# Tuning a minibinder against a bacterial acyl-CoA thioesterase

The target is an acyl-CoA thioesterase from Bacteroidota, a type of enzyme that cleaves acyl-CoA into a free acid and coenzyme A. The binding site spans several β-strands, the loops beside them and a nearby helical surface. All structures and outcomes here come from computational prediction, and none has been tested experimentally.

Target sequence: MKHTTELKIRGYHLDGYGHVNNARYLELLEEARWQYLDIINAKSYFEERNLAFVVVNINISYKYPITQGQTLRIETEPSKKGNTSWIFHQIGYLNDSSTQVIDAVVTFVLLDAKTGKPVKVNEEMQEVLLPR

Starting binder, 82 residues: DQFRIALSMFFLVARYAKENGVDSPKTKEAARRLLRYLKKMEKELRAEGKPEYEDILEVAELIRETLEEYLKTGKANFFFLQ

Co-folded model of the target and the binder:
């Protein structure tokens, strides 16, 4: 499933040169991931099973500038990566166009919050995290 | 245990990056310490070769690769404080 998050760029997102600061892109991407997790009710699923969500890598490409008054439209789609790891692929587009502003691959793992140990990917988790 | 210590060190690196800046000496030194710890931990656990270490080693490798990329490029590609 893909989820679309639309975020209006405001003056407080900009650096002194009028561009969105790289750290702000990370925050915008994080907001989009939280919106995805909220829609699929993943928070309750994680809480019931004592699962901690931990991002271990973000690989981001900055492709096109965006400035105040424009909208960053982020499409967020998770997938399985490995035995214990997952990906959020996040592409941010300029306004309602096909112009890519950012392209990010976010790798995360689920840990048992009590033991700190990684939790293996299984079919139940895939049905919860990767709904049709 | 060793992996729980590594996770605590990883959270500390991310906190330093957020509070002191990605390129700060404090952040880089914390990252180097964790990188050395992970390399030692991975070597020891692989030498023991127990199946129950497979998941820990997979996550340790992901973190190590993130730190290696960070130290090479100076970019913080790993913010996981939610």
């Amino acid at each position: 499933m893909k989820h679309t998050t639309e975020l209006k760029i405001r003056g407080y997102h900009l650096d002194g040169y009028g561009h969105v600061n790289n750290a702000r892109y990370l925050e915008l991407l994080e907001e989009a991931r939280w919106q995805y997790l909220d829609i699929i009710n993943a928070k309750s699923y994680f809480e019931e099973r004592n699962l901690a969500f931990v991002v271990v890598n973000i690989n981001i490409s900055y492709k096109y500038p965006i400035t105040q008054g424009q909208t960053l439209r982020i499409e967020t789609e998770p997938s399985k990566k490995g035995n214990t790891s997952w990906i959020f692929h996040q592409i941010g587009y300029l306004n309602d166009s096909s112009t890519q502003v950012i392209d990010a691959v976010v790798t995360f793992v689920l840990l048992d919050a009590k033991t700190g140990k990684p939790v293996k990917v299984n079919e139940e988790m895939q049905e919860v995290l990767l709904p049709r | 245990d060793q992996f729980r210590i590594a996770l605590s060190m990883f959270f500390l690196v991310a906190r330093y990056a957020k509070e002191n800046g990605v390129d700060s000496p404090k952040t880089k030194e914390a990252a180097r310490r964790l990188l050395r710890y992970l390399k030692k931990m991975e070597k020891e656990l692989r030498a023991e070769g127990k199946p129950e270490y497979e998941d820990i080693l997979e996550v340790a490798e992901l973190i190590r690769e993130t730190l290696e990329e960070y130290l090479k490029t100076g970019k913080a590609n790993f913010f996981f404080l939610q």

The binder's first and third helices lie against target V54, V56, V109, L111 and the loop around P118, while its C-terminal tail reaches target I58 and L26. Each design below makes substitutions in the current lead, the best binder so far, and is compared with it. Residues belong to the binder unless marked as the target's.

## Design 1: F79Q

F79, in the tail, packs against target L26. Our calculations indicate that glutamine here favors complex formation, and this design becomes the current lead.

Q79 hydrogen-bonds to target E30 and R33 and packs against target E30 and I58. An amide can both donate and accept hydrogen bonds, so it probably suits this charged patch better than a phenyl ring.

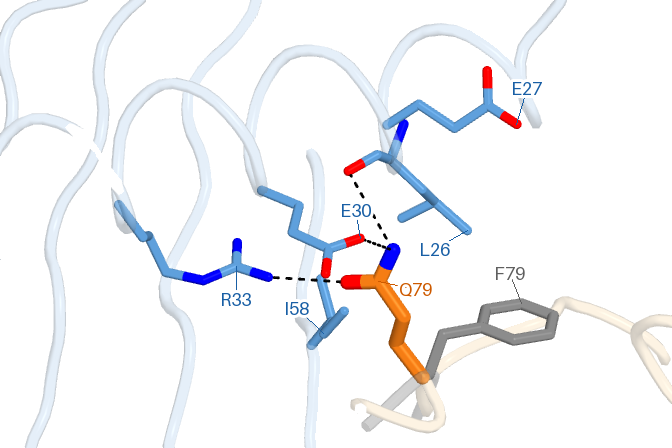
F79Q, with the old side chain in gray, the new one in orange, and target L26, E27, E30, R33 and I58 in blue. Only one of the repeated predictions is pictured each time, with dashes for its possible hydrogen bonds; the text goes by what most predictions agree on, which may be fewer bonds.

## Design 2: E58R

E58, in helix 3, hydrogen-bonds to the backbone of target N83 and T84, and also to target T84 and S85. I'd call arginine a heavy loser for predicted binding, so the lead stays.

R58 still packs against target N83, but it makes none of those hydrogen bonds and brings a positive charge near target K120. Repulsion and added bulk are plausible causes.

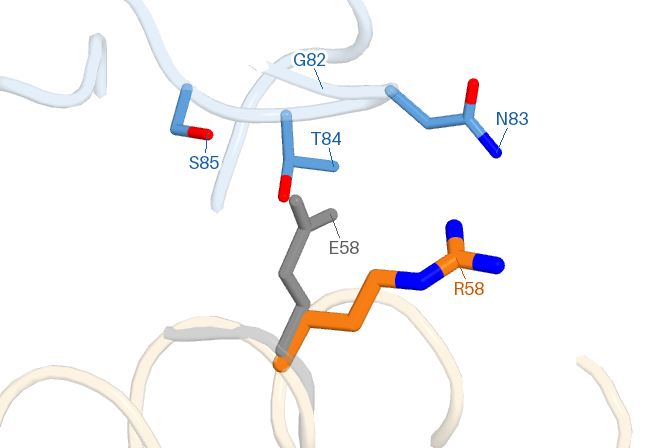
E58R beside target G82, N83, T84 and S85.

## Design 3: F10N

F10, in helix 1, packs against target V56. With asparagine in its place, the binder is predicted to bind far less strongly than the current lead.

N10 only grazes that valine. T66 gains packing with target N57, but F3 and L7 lose target G116 and F11 loses target V54. The large ring appears to help seat the whole helix.

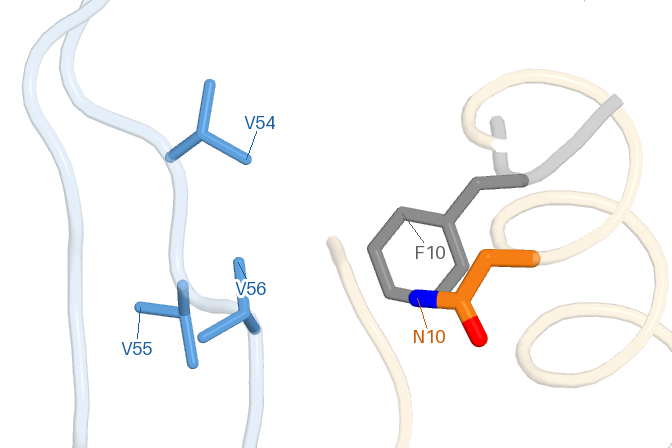
F10N facing target V54, V55 and V56.

## Design 4: A14Q and Q79E

A14, in helix 1, has no steady target contact, while Q79 hydrogen-bonds to target E30 and R33. As a result of the two substitutions, predicted affinity increases, and both carry forward in the new lead.

E79 forms a salt bridge with target R33 and packs against target V55, although it sits near the like-charged target E30. Q14 brushes target V55, F80 gains target A23, and L7 loses target G116. The salt bridge is an appealing explanation, but neither substitution is tested alone.

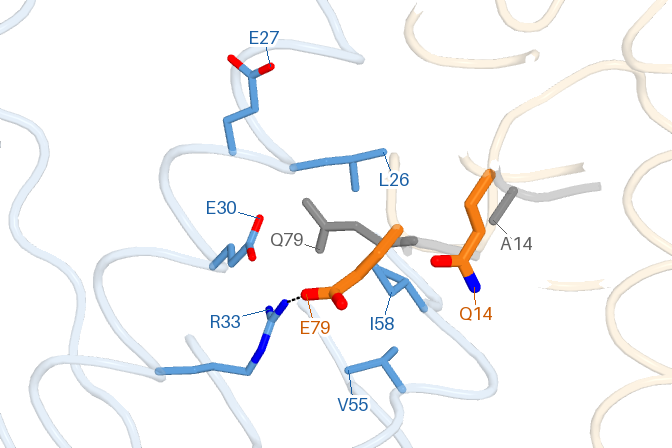
Q79E and A14Q with target L26, E30, R33, V55 and I58.

## Design 5: Y37F

Y37, in helix 2, makes no steady contact with the target. Carrying phenylalanine, the binder forms a modelled interaction that roughly matches the current lead's, and the substitution is not kept.

F37 is also out of contact, so the missing hydroxyl probably has no role in recognition.

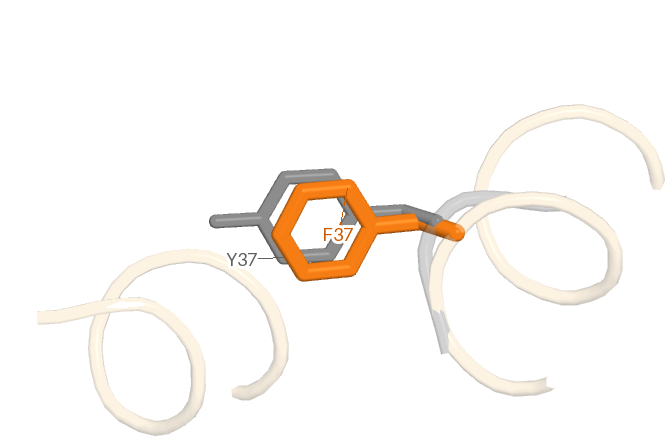
Y37F, with no target residue close enough to be drawn.

## Design 6: A17L and L62I

A17, in helix 1, lacks a steady target contact, and L62, in helix 3, packs against target V56. The computed verdict on this pair is strongly destabilizing for binding.

L17 makes no steady contact either, while I62 keeps target V56 and adds target T107. These contacts do not explain the loss.

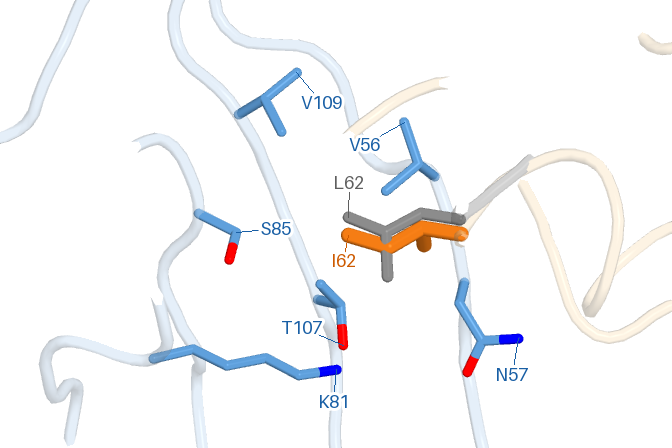
L62I among target V56, N57, T107 and V109.

## Design 7: E79K

E79 pairs with target R33 and packs against target V55, close to target E30. Our calculations indicate that lysine strongly disfavors complex formation.

K79 loses the salt bridge and makes only glancing contact with target V55 and I58. Lysine might seem a good partner for target E30, but no such pair forms. Glutamine and glutamate can both accept hydrogen bonds from target R33, which may be what this position needs.

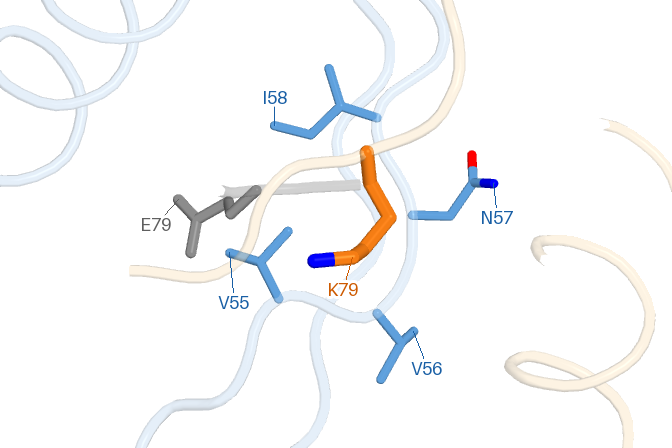
E79K near target V55, V56, N57 and I58, with the old binder overlaid on the new pose.

## Design 8: I63V and F80L

I63, in helix 3, packs against target V56, and F80, in the tail, against target A23 and L26. I'd call this pair about neutral for predicted binding, and the lead is unchanged.

V63 and L80 keep the same partners. Both positions seem to tolerate a somewhat smaller side chain that remains hydrophobic.

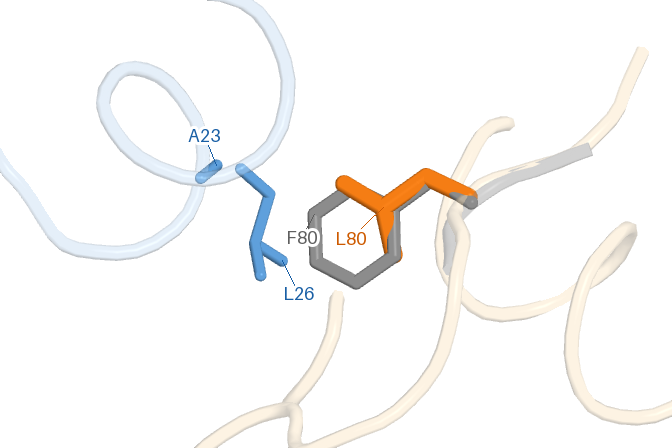
F80L against target A23 and L26.

## Design 9: F10I and N77Q

F10 rests on target V56, while N77, in the tail, makes a backbone-to-backbone hydrogen bond with target I58. This variant is predicted to bind much less strongly than the current lead.

Q77 keeps that bond and adds another to the same residue's backbone, but I10 has no steady contact. Helix 1 trades partners, losing its hold on target P118, L111 and the T115 backbone while gaining packing on target K114, G116 and K117. That fits a need for the ring at position 10, though N77Q may share the blame.

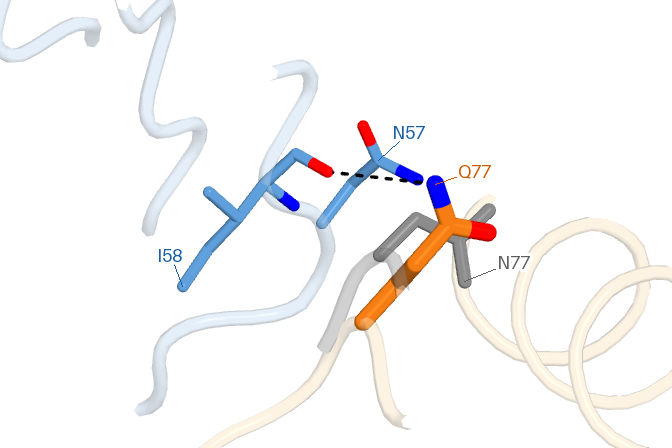
N77Q next to target N57 and I58.

## Design 10: L7F and E58S

L7, in helix 1, packs against target L111, and E58 hydrogen-bonds to target N83 and T84. With both substitutions, predicted affinity decreases.

F7 touches target V54 as well as target L111, S58 hardly reaches target T84, and F3 loses target G116. Either crowding by the new ring or the lost hydrogen bonds could be responsible, and this design cannot separate them.

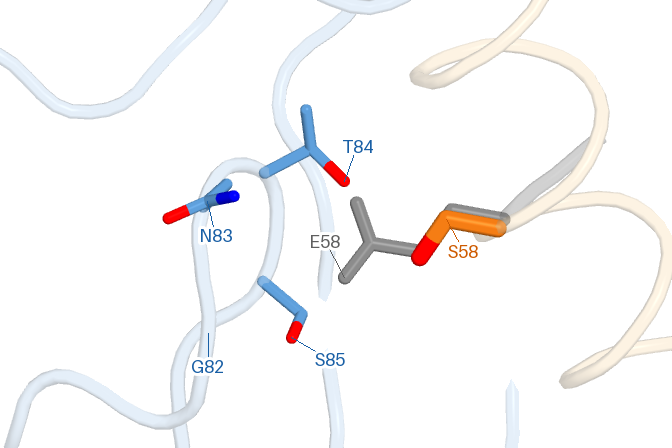
E58S near target G82, N83, T84 and S85.

## Design 11: F10V and Q82Y

F10 packs against target V56, and Q82, the last residue, only brushes target E30. Carrying both substitutions, the binder forms a predicted interaction far weaker than the current lead's.

V10 has no steady contact, and Y82 just skims target F53. E79 gains target I58, but F11 loses target V54 and F80 loses target A23. Q82Y may contribute, yet a smaller residue at position 10 again falls short of the strand, even a hydrophobic one.

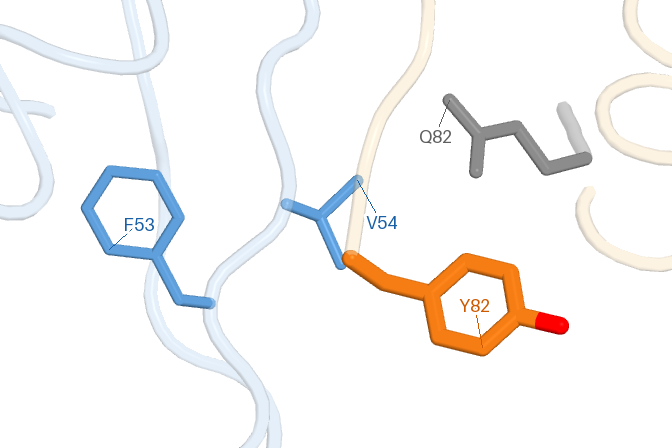
Q82Y near target F53 and V54, with the old binder overlaid on the new pose.

## Design 12: D1S and V13A

D1, at the N-terminus, grazes target T115, and V13, in helix 1, has no steady target contact. The computed verdict is destabilizing for binding.

Neither S1 nor A13 holds a contact, so the interface offers little explanation. A change in the binder's own packing is one possibility.

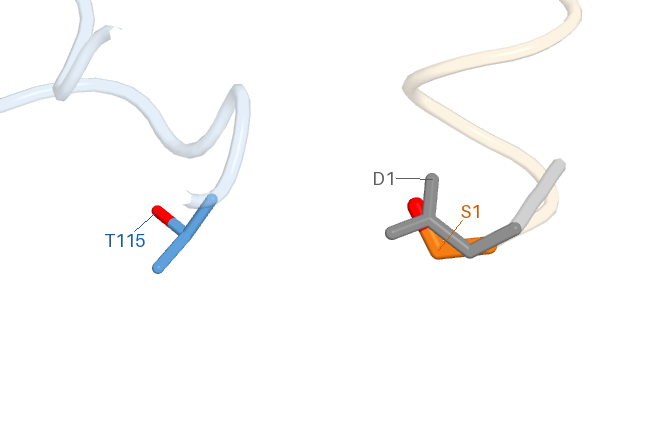
D1S near target T115.

## Design 13: L62I

L62, which packs against target V56, now changes alone. Our calculations indicate that isoleucine is roughly neutral toward complex formation, and the lead keeps leucine.

I62 again contacts target V56 and T107, and E58 gains a hydrogen bond to target S85, without a clear benefit. The large loss in design 6 therefore probably comes from A17L, alone or in combination, perhaps through crowding within the binder.

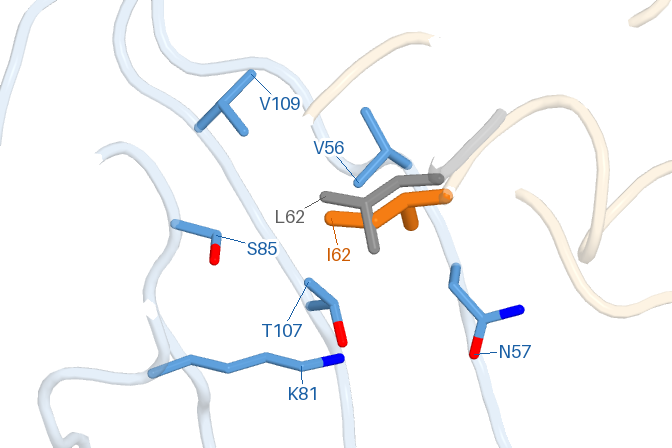
L62I with target V56, S85, T107 and V109.

## Design 14: N77D

N77 pairs its backbone with that of target I58. I'd call aspartate a loser for predicted binding, by a wide margin.

D77 packs against target I58 and I60, but the backbone bond disappears and F80 loses target A23. Although aspartate has nearly the shape of asparagine, its charge may sit poorly beside two isoleucines.

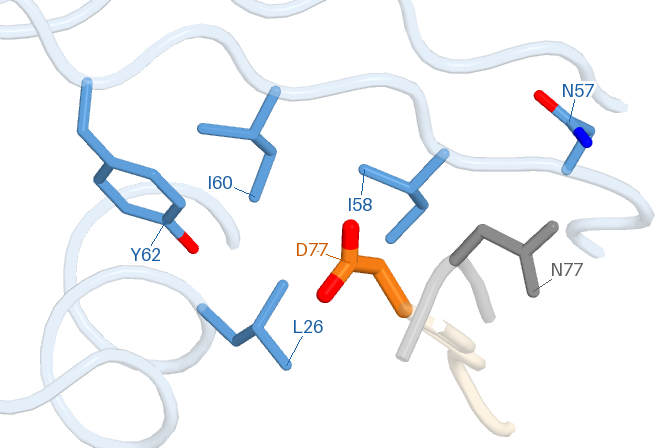
N77D among target L26, N57, I58, I60 and Y62.

## Design 15: E58S

E58, with its hydrogen bonds to target N83 and T84, is the only residue changed. The serine variant is predicted to bind about as strongly as the current lead, which stays in place.

S58 makes only faint contact with target T84, so those bonds appear dispensable. This points to L7F, alone or in combination, as the problem in design 10. It also suggests that arginine's charge or size matters more in design 2 than the lost bonds.

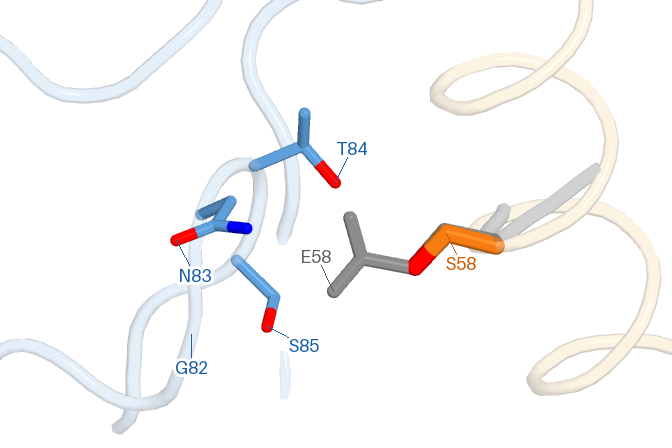
E58S beside target N83, T84 and S85.

## Design 16: N77I

N77 contacts the target through its backbone bond to target I58. As a result of substituting isoleucine, predicted affinity falls sharply.

I77 keeps the bond, and E79 gains packing against target E30, so the contacts leave the drop unexplained. Asparagine readily adopts turn conformations, and it may shape the tail in a way that the replacements tried cannot.

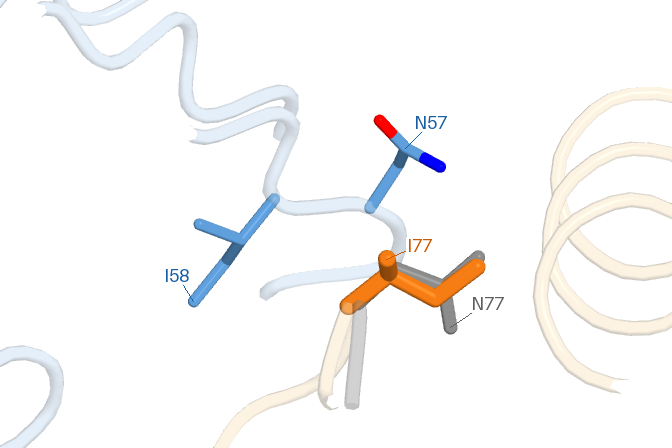
N77I beside target N57 and I58.

## Design 17: K18R and T66R

K18, in helix 1, has no steady target contact. T66, in helix 3, hydrogen-bonds to target N57 and the backbone of target V56. Carrying both arginines, the binder forms a modelled interaction much weaker than the current lead's.

R18 stays out of contact, while R66 packs against target N57 but loses both bonds. A short hydroxyl side chain likely fits this strand better, although T66R is not tested alone.

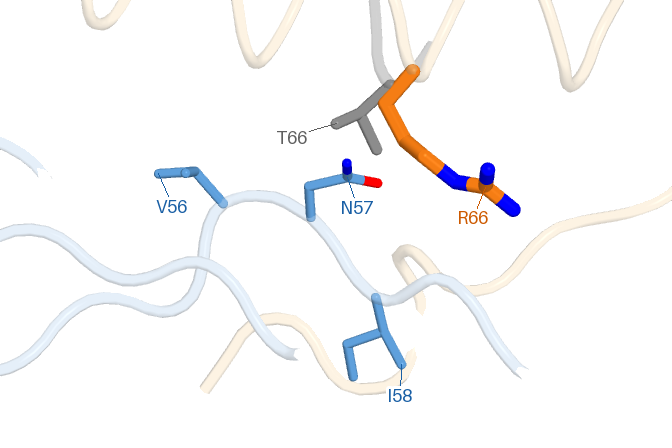
T66R against target V56, N57 and I58.

## What this target wants from a binder

The best binder is design 4, which differs from the start by A14Q and F79E. It is predicted to bind far better than the starting design, with a confidently modelled interface.

Final binder: DQFRIALSMFFLVQRYAKENGVDSPKTKEAARRLLRYLKKMEKELRAEGKPEYEDILEVAELIRETLEEYLKTGKANFEFLQ

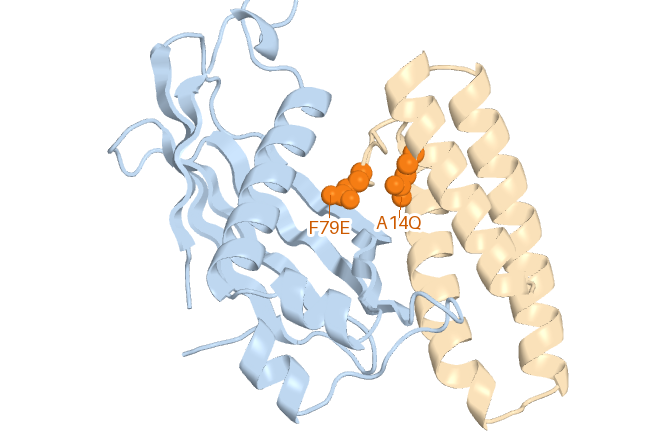
The final complex, with the target in pale blue, the binder in pale orange and the side chains that differ from the start as orange spheres.

The predictions favor a hydrophobic center, with F10, L62 and I63 on target V56, F11 on target V54, L7 on target L111 and V59 on target V109. Position 10 seems to need its large ring, whereas 62, 63 and 80 accept similar hydrophobic side chains. F3, R4, D55 and I56 hold the target loop from K114 to K120, although they are never varied.

At the edges, the predictions favor glutamate or glutamine at 79 facing target R33, asparagine at 77 beside target I58, and probably threonine at 66. Position 58 accepts glutamate or serine.

They disfavor positive charge at 58 or 79, smaller residues at 10 and every replacement tried at 77. Less directly, they also warn against extra bulk at 7 or 17, even where it adds a contact or lies outside the interface.